# Tuning an antibody Fv against a HipA N-terminal subdomain protein

The target is a HipA N-terminal subdomain 1 domain-containing protein from Gammaproteobacteria: MSEVLAVANVFMSGQLAGQLTRCKTTYTFQYDKDYISNKGIPLSYSLPLQHQTFSNDALFPYFTGLLSEGWLLDLQSKTQHIDKNDAFTLLVKNGHDLAGAITIELSNLPEKIR

The starting Fv, with each chain numbered sequentially: VH: QVQLQESGPGLVKPSETLSLTCTVSGFSVTDDEQHWVRQAPGKGLEWLGVIIQDGDTGYNTPFTSRLTISVDTSKNQFSLKLSSVTAADTAVYYCARFDYQGRFHWGQGTLVTVSS VL: EIVLTQSPDFQSVTPKEKVTITCRASQSVSHRLHWYQQKPDQSPKLLIKHILTLISGIPSRFSGSGSGTDFTLTINSLEAEDAATYYCQQTKSLPFTFGQGTKLEIK

Nothing here is measured in a lab: the structures and all effects on binding are computed predictions.

## CDR-H2 and the light-chain loops

What happens when an arginine replaces a glycine in CDR-H2? VH Gly58Arg is predicted to be neutral. The glycine only grazes target Ile113, and the much longer arginine only grazes target Lys112. Elsewhere, VL Ser56 loses a hydrogen bond to target Asp34, and VL Leu94 comes off target Ile113. The starting design remains the reference, the best design so far, on which the next variant is built.

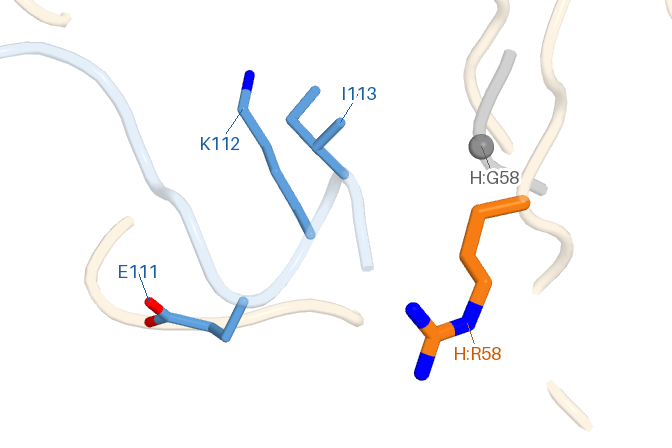
VH Gly58Arg near target Glu111, Lys112 and Ile113, with the old side chain in gray, the new in orange and target residues in blue. Each close-up shows one of several predicted models, with close polar atoms joined by dashes; the text counts only contacts that most of the models share.

Does CDR-L1 need its arginine? VL Arg32Asn is computed to be favorable and becomes the reference. The arginine hydrogen-bonds to the backbone of target Leu106 and rests against Ser107, whereas the asparagine just brushes Asn108. VL Ser56 also loses a hydrogen bond to target Asp34, so the contacts do not explain the gain. One possibility is that a short, uncharged side chain costs less to hold in place and strip of water.

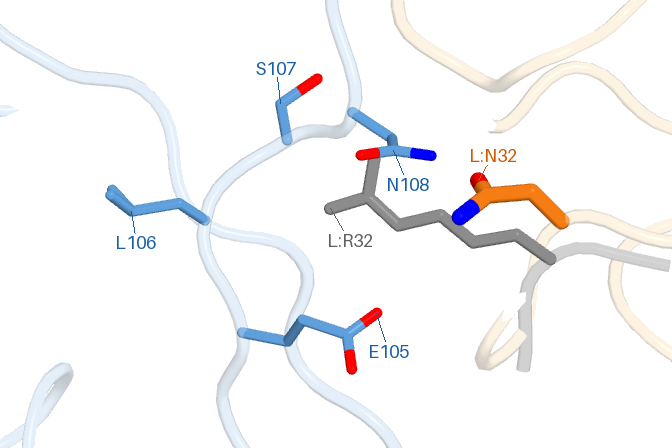
VL Arg32Asn beside target Glu105, Leu106, Ser107 and Asn108.

What if CDR-H2 and CDR-L2 change together? VH Asp56Asn/VL Leu54Tyr is inferior by the score and is dropped. In the reference, VH Asp56 lies against target Ile113, and VL Leu54 hydrogen-bonds through its backbone to target Asn38. The variant cannot be placed reliably on the target, so its contacts are unknown. The lost negative charge, the bulkier ring or both could be responsible.

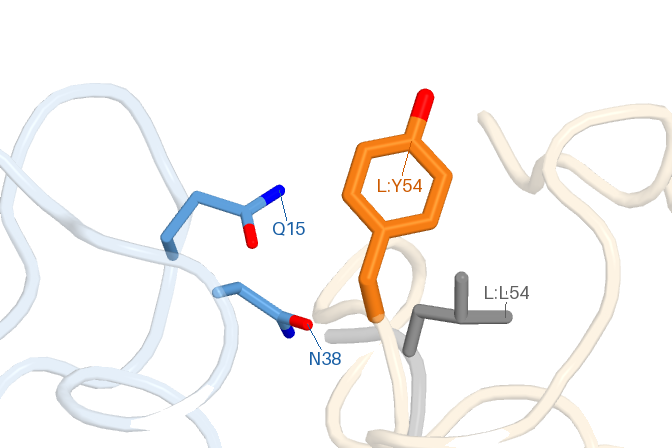
VL Leu54Tyr with target Gln15 and Asn38.

How does a histidine fare at the end of CDR-L2? VL Ser56His is about level with the reference by the score. Both residues use their backbone to hydrogen-bond to target Asp34, and the histidine also leans on Ser37 in the same target helix and hydrogen-bonds to it. That polar contact may do little more than replace interactions with water. Serine stays.

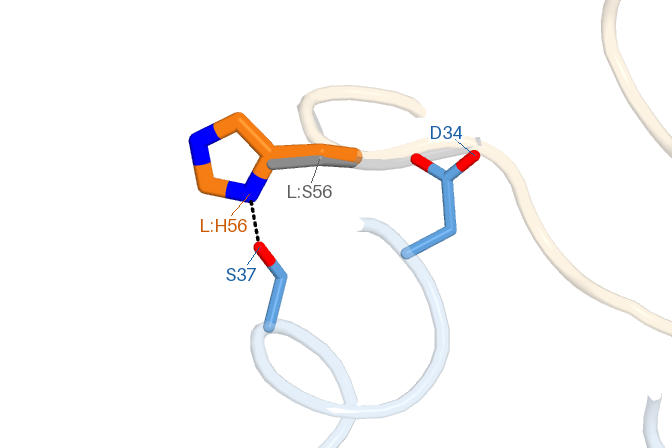
VL Ser56His next to target Asp34 and Ser37.

## CDR-H3 beside target Gln19

Does a larger aromatic ring matter at VH position 100? VH Tyr100Trp is predicted to be neutral and is not kept. The tyrosine packs against target Leu109, while the tryptophan meets target Val7 instead. Both make a backbone hydrogen bond to target Gln19, so the mutation appears to trade one hydrophobic contact for another of similar worth.

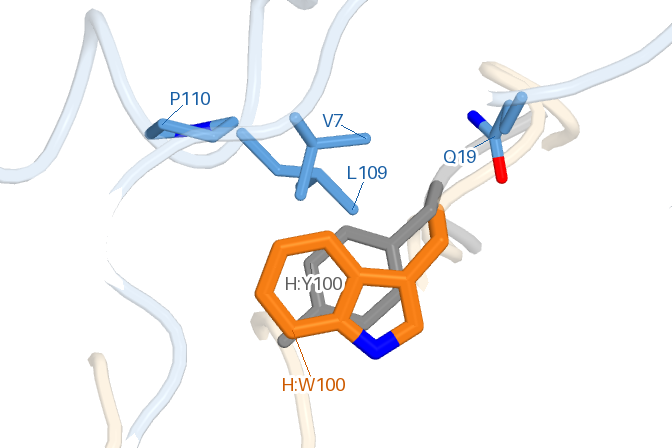
VH Tyr100Trp among target Val7, Gln19, Leu109 and Pro110.

What about a shorter polar side chain next door? The computed effect of VH Gln101Thr is negligible, leaving the reference as it is. Threonine sits against target Gln19 just as glutamine does. A salt bridge between VH Arg103 and target Asp34 disappears without an evident penalty, which suggests that this charge pair contributes little.

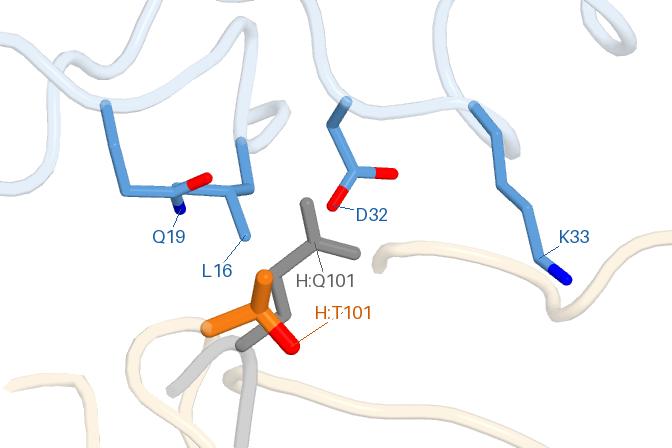
VH Gln101Thr with target Leu16, Gln19, Asp32 and Lys33.

## CDR-L1 at target Glu105

What does a positive charge do opposite a target glutamate? VL Ser30Lys is computed to be neither favorable nor unfavorable, and serine is retained. The serine hydrogen-bonds to target Glu105, while the lysine lies against that residue without forming a salt bridge. Putting opposite charges near each other does not ensure that they pair.

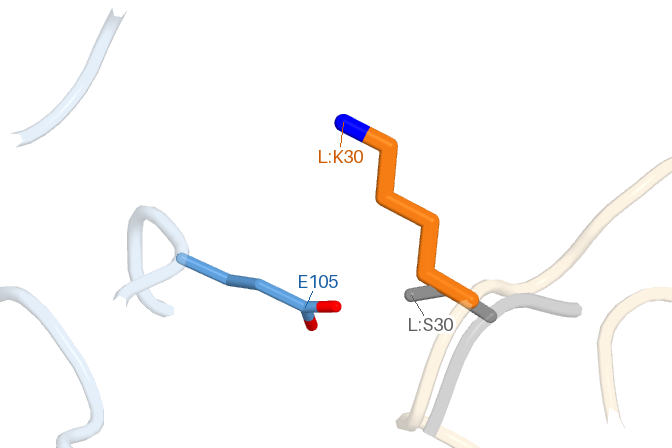
VL Ser30Lys beside target Glu105.

And if that side chain is removed altogether? VL Ser30Gly is also predicted to be neutral and is set aside. Glycine gives up the hydrogen bond and is left with only a glancing contact to target Glu105. With serine, lysine and glycine performing alike, this position seems to bear little of the load.

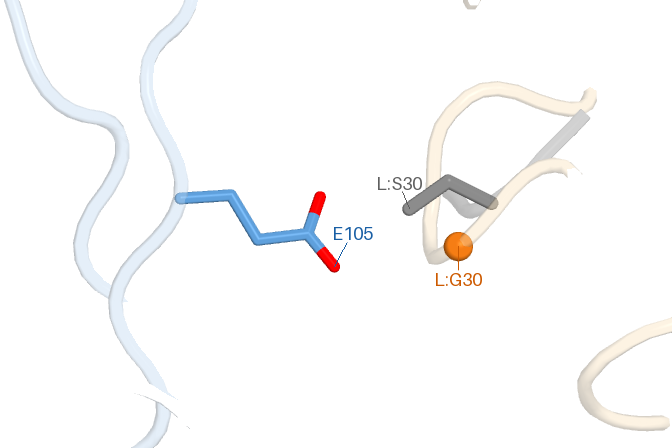
VL Ser30Gly beside target Glu105.

## VH acidic residues near the target's C-terminal loop

How does a hydrophobic residue compare with the aspartate in CDR-H2? By the score, VH Asp56Ile is on a par with the reference, which stays unchanged. Either side chain rests on target Ile113. The negative charge therefore looks dispensable in this setting, making charge loss alone a weak explanation for the earlier double variant, though neither of its mutations is tested separately.

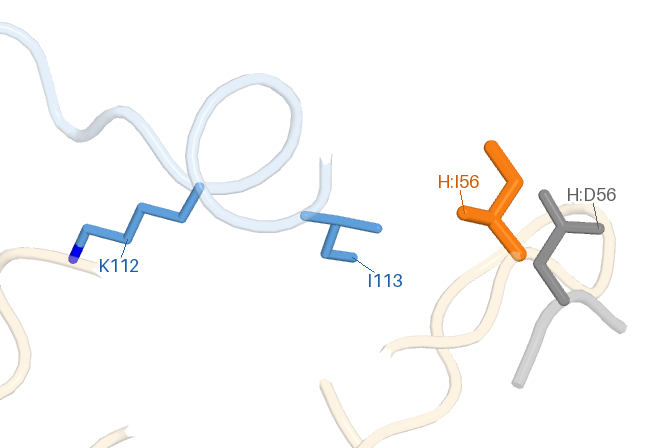
VH Asp56Ile with target Lys112 and Ile113.

What does a similar swap do in CDR-H1? VH Glu33Val is predicted to be strongly deleterious and is rejected. The glutamate makes only a marginal contact with target Leu109 in the reference, and the variant yields no trustworthy bound structure, so contacts cannot account for a loss this large. The glutamate may support the loop's shape or complement the positive charge of the target's C-terminus in a way that a short, branched valine cannot.

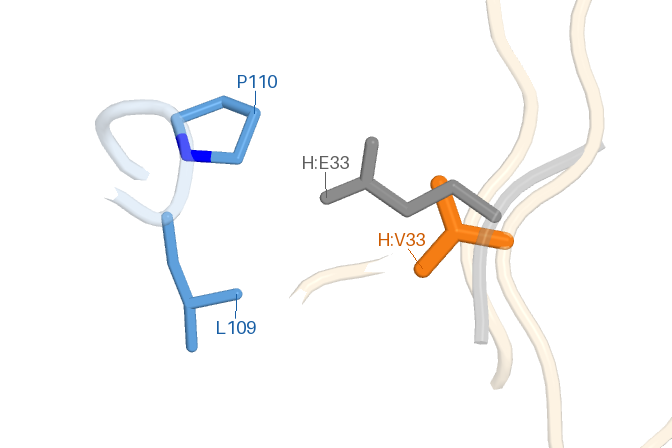
VH Glu33Val, overlaid on the reference pose, near target Leu109 and Pro110.

## CDR-H3 over the target's strands

What happens with a long, charged side chain at VH position 101? VH Gln101Arg is predicted to be neutral, so glutamine remains. Arginine preserves the packing against target Gln19 and adds a hydrogen bond to target Gln30. The cost of ordering and partly burying a flexible, charged group may cancel what the bond provides.

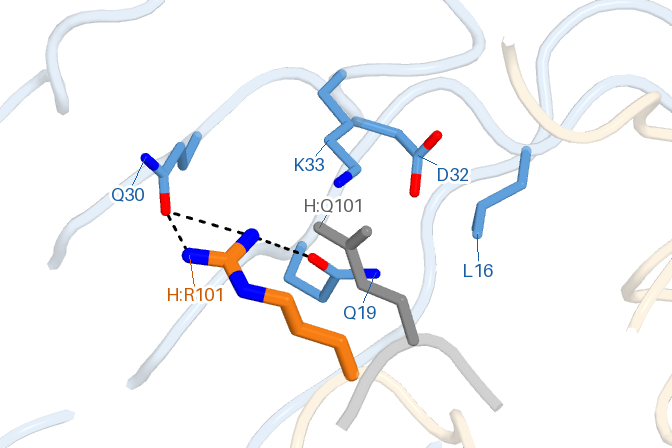
VH Gln101Arg with target Leu16, Gln19, Gln30, Asp32 and Lys33.

And with a broad aromatic ring in the same place? VH Gln101Trp is superior by the score and joins VL Arg32Asn in the reference. Where glutamine rests on target Gln19 alone, tryptophan spreads across Gly18, Gln19, Gln30, Tyr31 and Asp32. Having no side chain, target Gly18 plausibly leaves room for a flat, rigid ring to lie on the strands. That would explain why tryptophan helps where threonine and arginine make no difference.

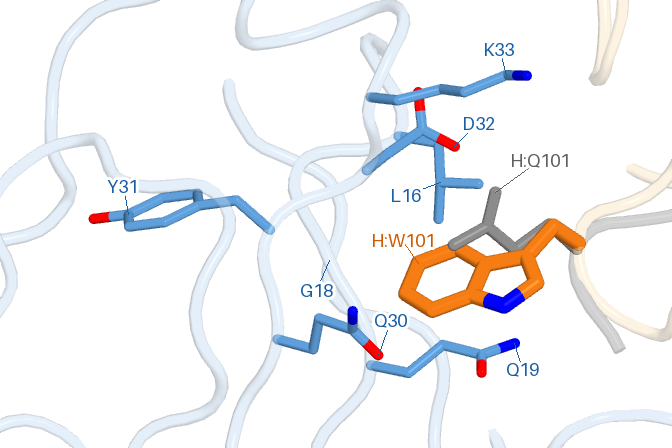
VH Gln101Trp with target residues including Gly18, Gln19, Gln30, Tyr31 and Asp32.

## CDR-L2 and the heavy-chain loops

How does a longer polar side chain fare beside target Leu16? VL Thr53Gln is computed to be unfavorable and is discarded. Glutamine keeps the threonine's hydrogen bond to the Leu16 backbone, packs against target Gln15 and Leu16, and hydrogen-bonds to target Asp32. Elsewhere, however, packing is lost between VH Glu33 and target Pro110, and between VL His31 and target Glu105. Making room for the longer side chain may shift the Fv at the expense of distant contacts.

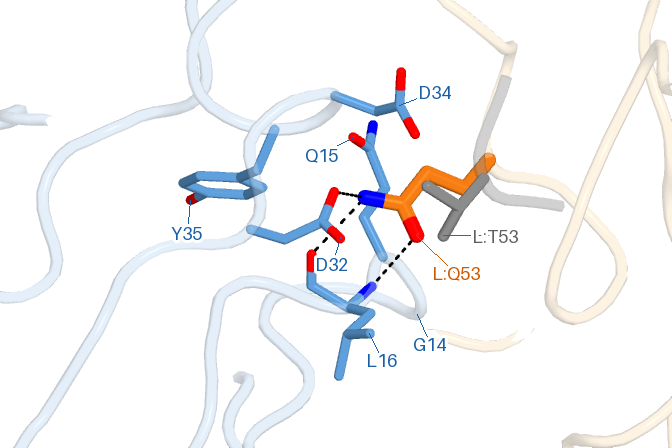
VL Thr53Gln with target residues including Gln15, Leu16 and Asp32.

Does an extra negative charge in CDR-H2 make a difference? VH Gly55Glu is predicted to be neutral and is not carried forward. Neither residue makes a persistent contact with the target, so the new carboxylate probably faces solvent. VH Glu33 again loses its packing with target Pro110, which suggests that this loss alone does not explain the previous result.

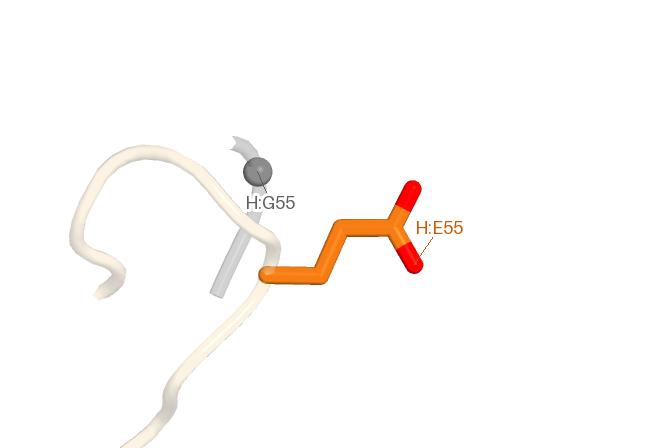
VH Gly55Glu, with no target residue near enough to be drawn.

What if a residue in each chain is made smaller? VH Tyr100Thr/VL Thr53Ser is predicted to be beneficial, and both mutations enter the reference. VH Thr100 keeps the backbone hydrogen bond to target Gln19 but gives up the tyrosine's contact with Leu109. VL Ser53 still hydrogen-bonds to the backbone of target Leu16.

The new contacts arise in CDR-L3, where VL Leu94 meets target Glu111 and Lys112, and VL Pro95 meets target Ile113. Meanwhile, VH Glu33 comes off target Pro110, and VH Arg103 loses its salt bridge to target Asp34. The smaller side chains may let the target's C-terminal loop settle against VL, but neither mutation can be credited alone.

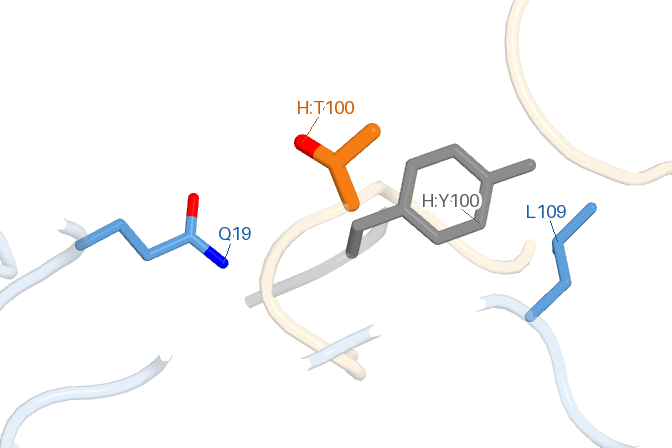
VH Tyr100Thr with target Gln19 and Leu109.

What does arginine do at VL position 53? VL Ser53Arg is far inferior by the score, and serine stays. The serine hydrogen-bonds to the backbone of target Leu16, but the variant's placement is too uncertain to assign contacts. Crowding is a reasonable inference: serine and threonine are accommodated here, glutamine does worse, and the still longer, charged arginine does much worse.

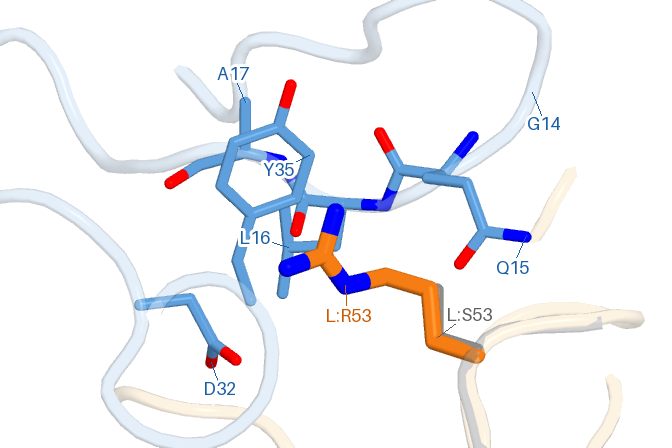
VL Ser53Arg, overlaid on the reference pose, with target residues including Gln15, Leu16, Asp32 and Tyr35.

Does trimming a methyl group from CDR-H2 matter? VH Thr57Ser is computed to make little difference and is not adopted. Threonine skims target Ile113 and Arg114, while serine has no lasting contact. The salt bridge from VH Arg103 to target Asp34 returns, and VL Leu94 and Pro95 lose their packing along target Glu111 to Ile113. Those CDR-L3 contacts may therefore be only part of the reason for the double variant's gain.

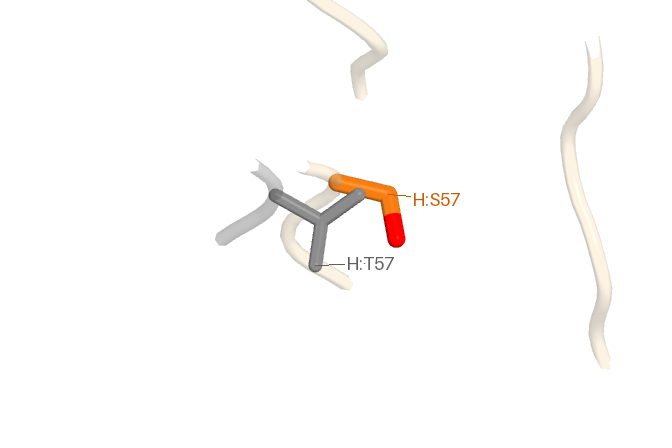
VH Thr57Ser, with no target residue within drawing range.

How does a flexible hydrophobic chain compare with a ring against target Phe11? VL His50Met is predicted to be deleterious, so histidine is kept. Methionine maintains the contact with Phe11 and also reaches target Leu16, while VL Leu94 and Pro95 lose their packing along target Glu111 to Ile113. The previous variant tolerates the same CDR-L3 loss, albeit with a salt bridge regained, so the flat histidine ring may itself be a better partner for the phenylalanine.

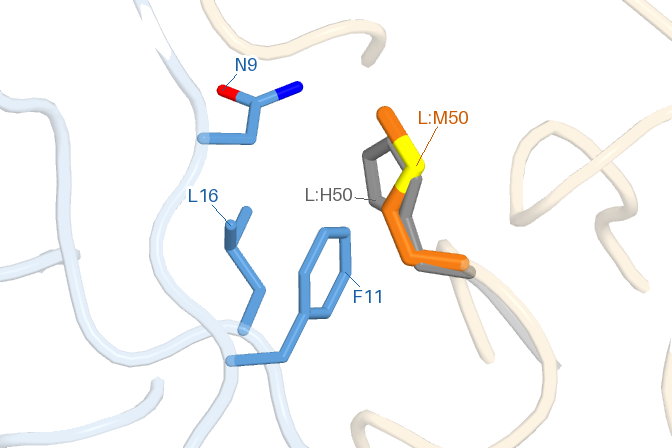
VL His50Met with target Asn9, Phe11 and Leu16.

## The interface as a whole

The best design overall carries VH Tyr100Thr/Gln101Trp and VL Arg32Asn/Thr53Ser: VH: QVQLQESGPGLVKPSETLSLTCTVSGFSVTDDEQHWVRQAPGKGLEWLGVIIQDGDTGYNTPFTSRLTISVDTSKNQFSLKLSSVTAADTAVYYCARFDTWGRFHWGQGTLVTVSS VL: EIVLTQSPDFQSVTPKEKVTITCRASQSVSHNLHWYQQKPDQSPKLLIKHILSLISGIPSRFSGSGSGTDFTLTINSLEAEDAATYYCQQTKSLPFTFGQGTKLEIK

It is far superior to the starting design by the score, and its interface is predicted with moderate confidence.

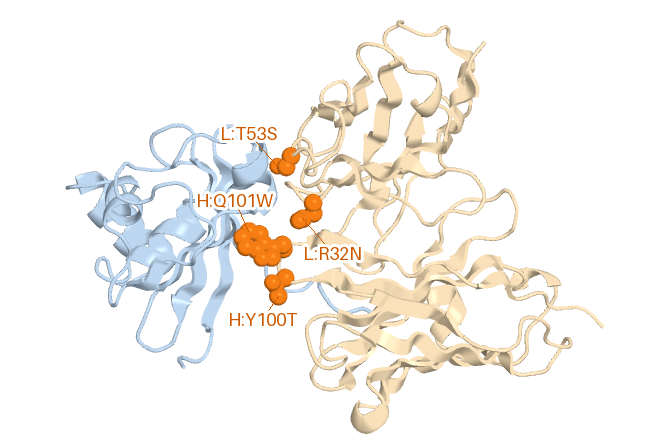
The final complex, with the target in pale blue, the Fv in pale orange and side chains that differ from the start as orange spheres.

Over the target's strands, the predictions favor a broad aromatic side chain at VH 101, where tryptophan ends up covering target Leu16, Gly18, Gln19, Gln30 and Asp32. Its neighbor VH 100 bonds to target Gln19 through the backbone and appears not to need a ring. They also favor a small hydroxyl side chain at VL 53 for the backbone of target Leu16, histidine over methionine at VL 50 against target Phe11, and asparagine over arginine at VL 32.

Around this center, the modelled interface pairs VL Lys49 with target Asp32 and Asp34, and VL His31 with target Phe11 and Glu105. The nonpolar VH Phe98 and VL Leu94, Pro95 and Phe96 hold the target's loop from Pro110 to Ile113. No variant tests these surrounding positions. VH Glu33, against target Leu109, is best left as glutamate, while VH Asp56 ends up in salt bridges with target Lys112 and Arg114 but tolerates isoleucine in an earlier reference.

The predictions argue against long side chains at VL 53, valine at VH 33 and the combination VH Asp56Asn/VL Leu54Tyr. They give no reward for the charges or polar contacts added at VL 30, VL 56, VH 55 and VH 58. What they favor is a close match in shape over the target's strands that leaves the rest of the Fv room to settle.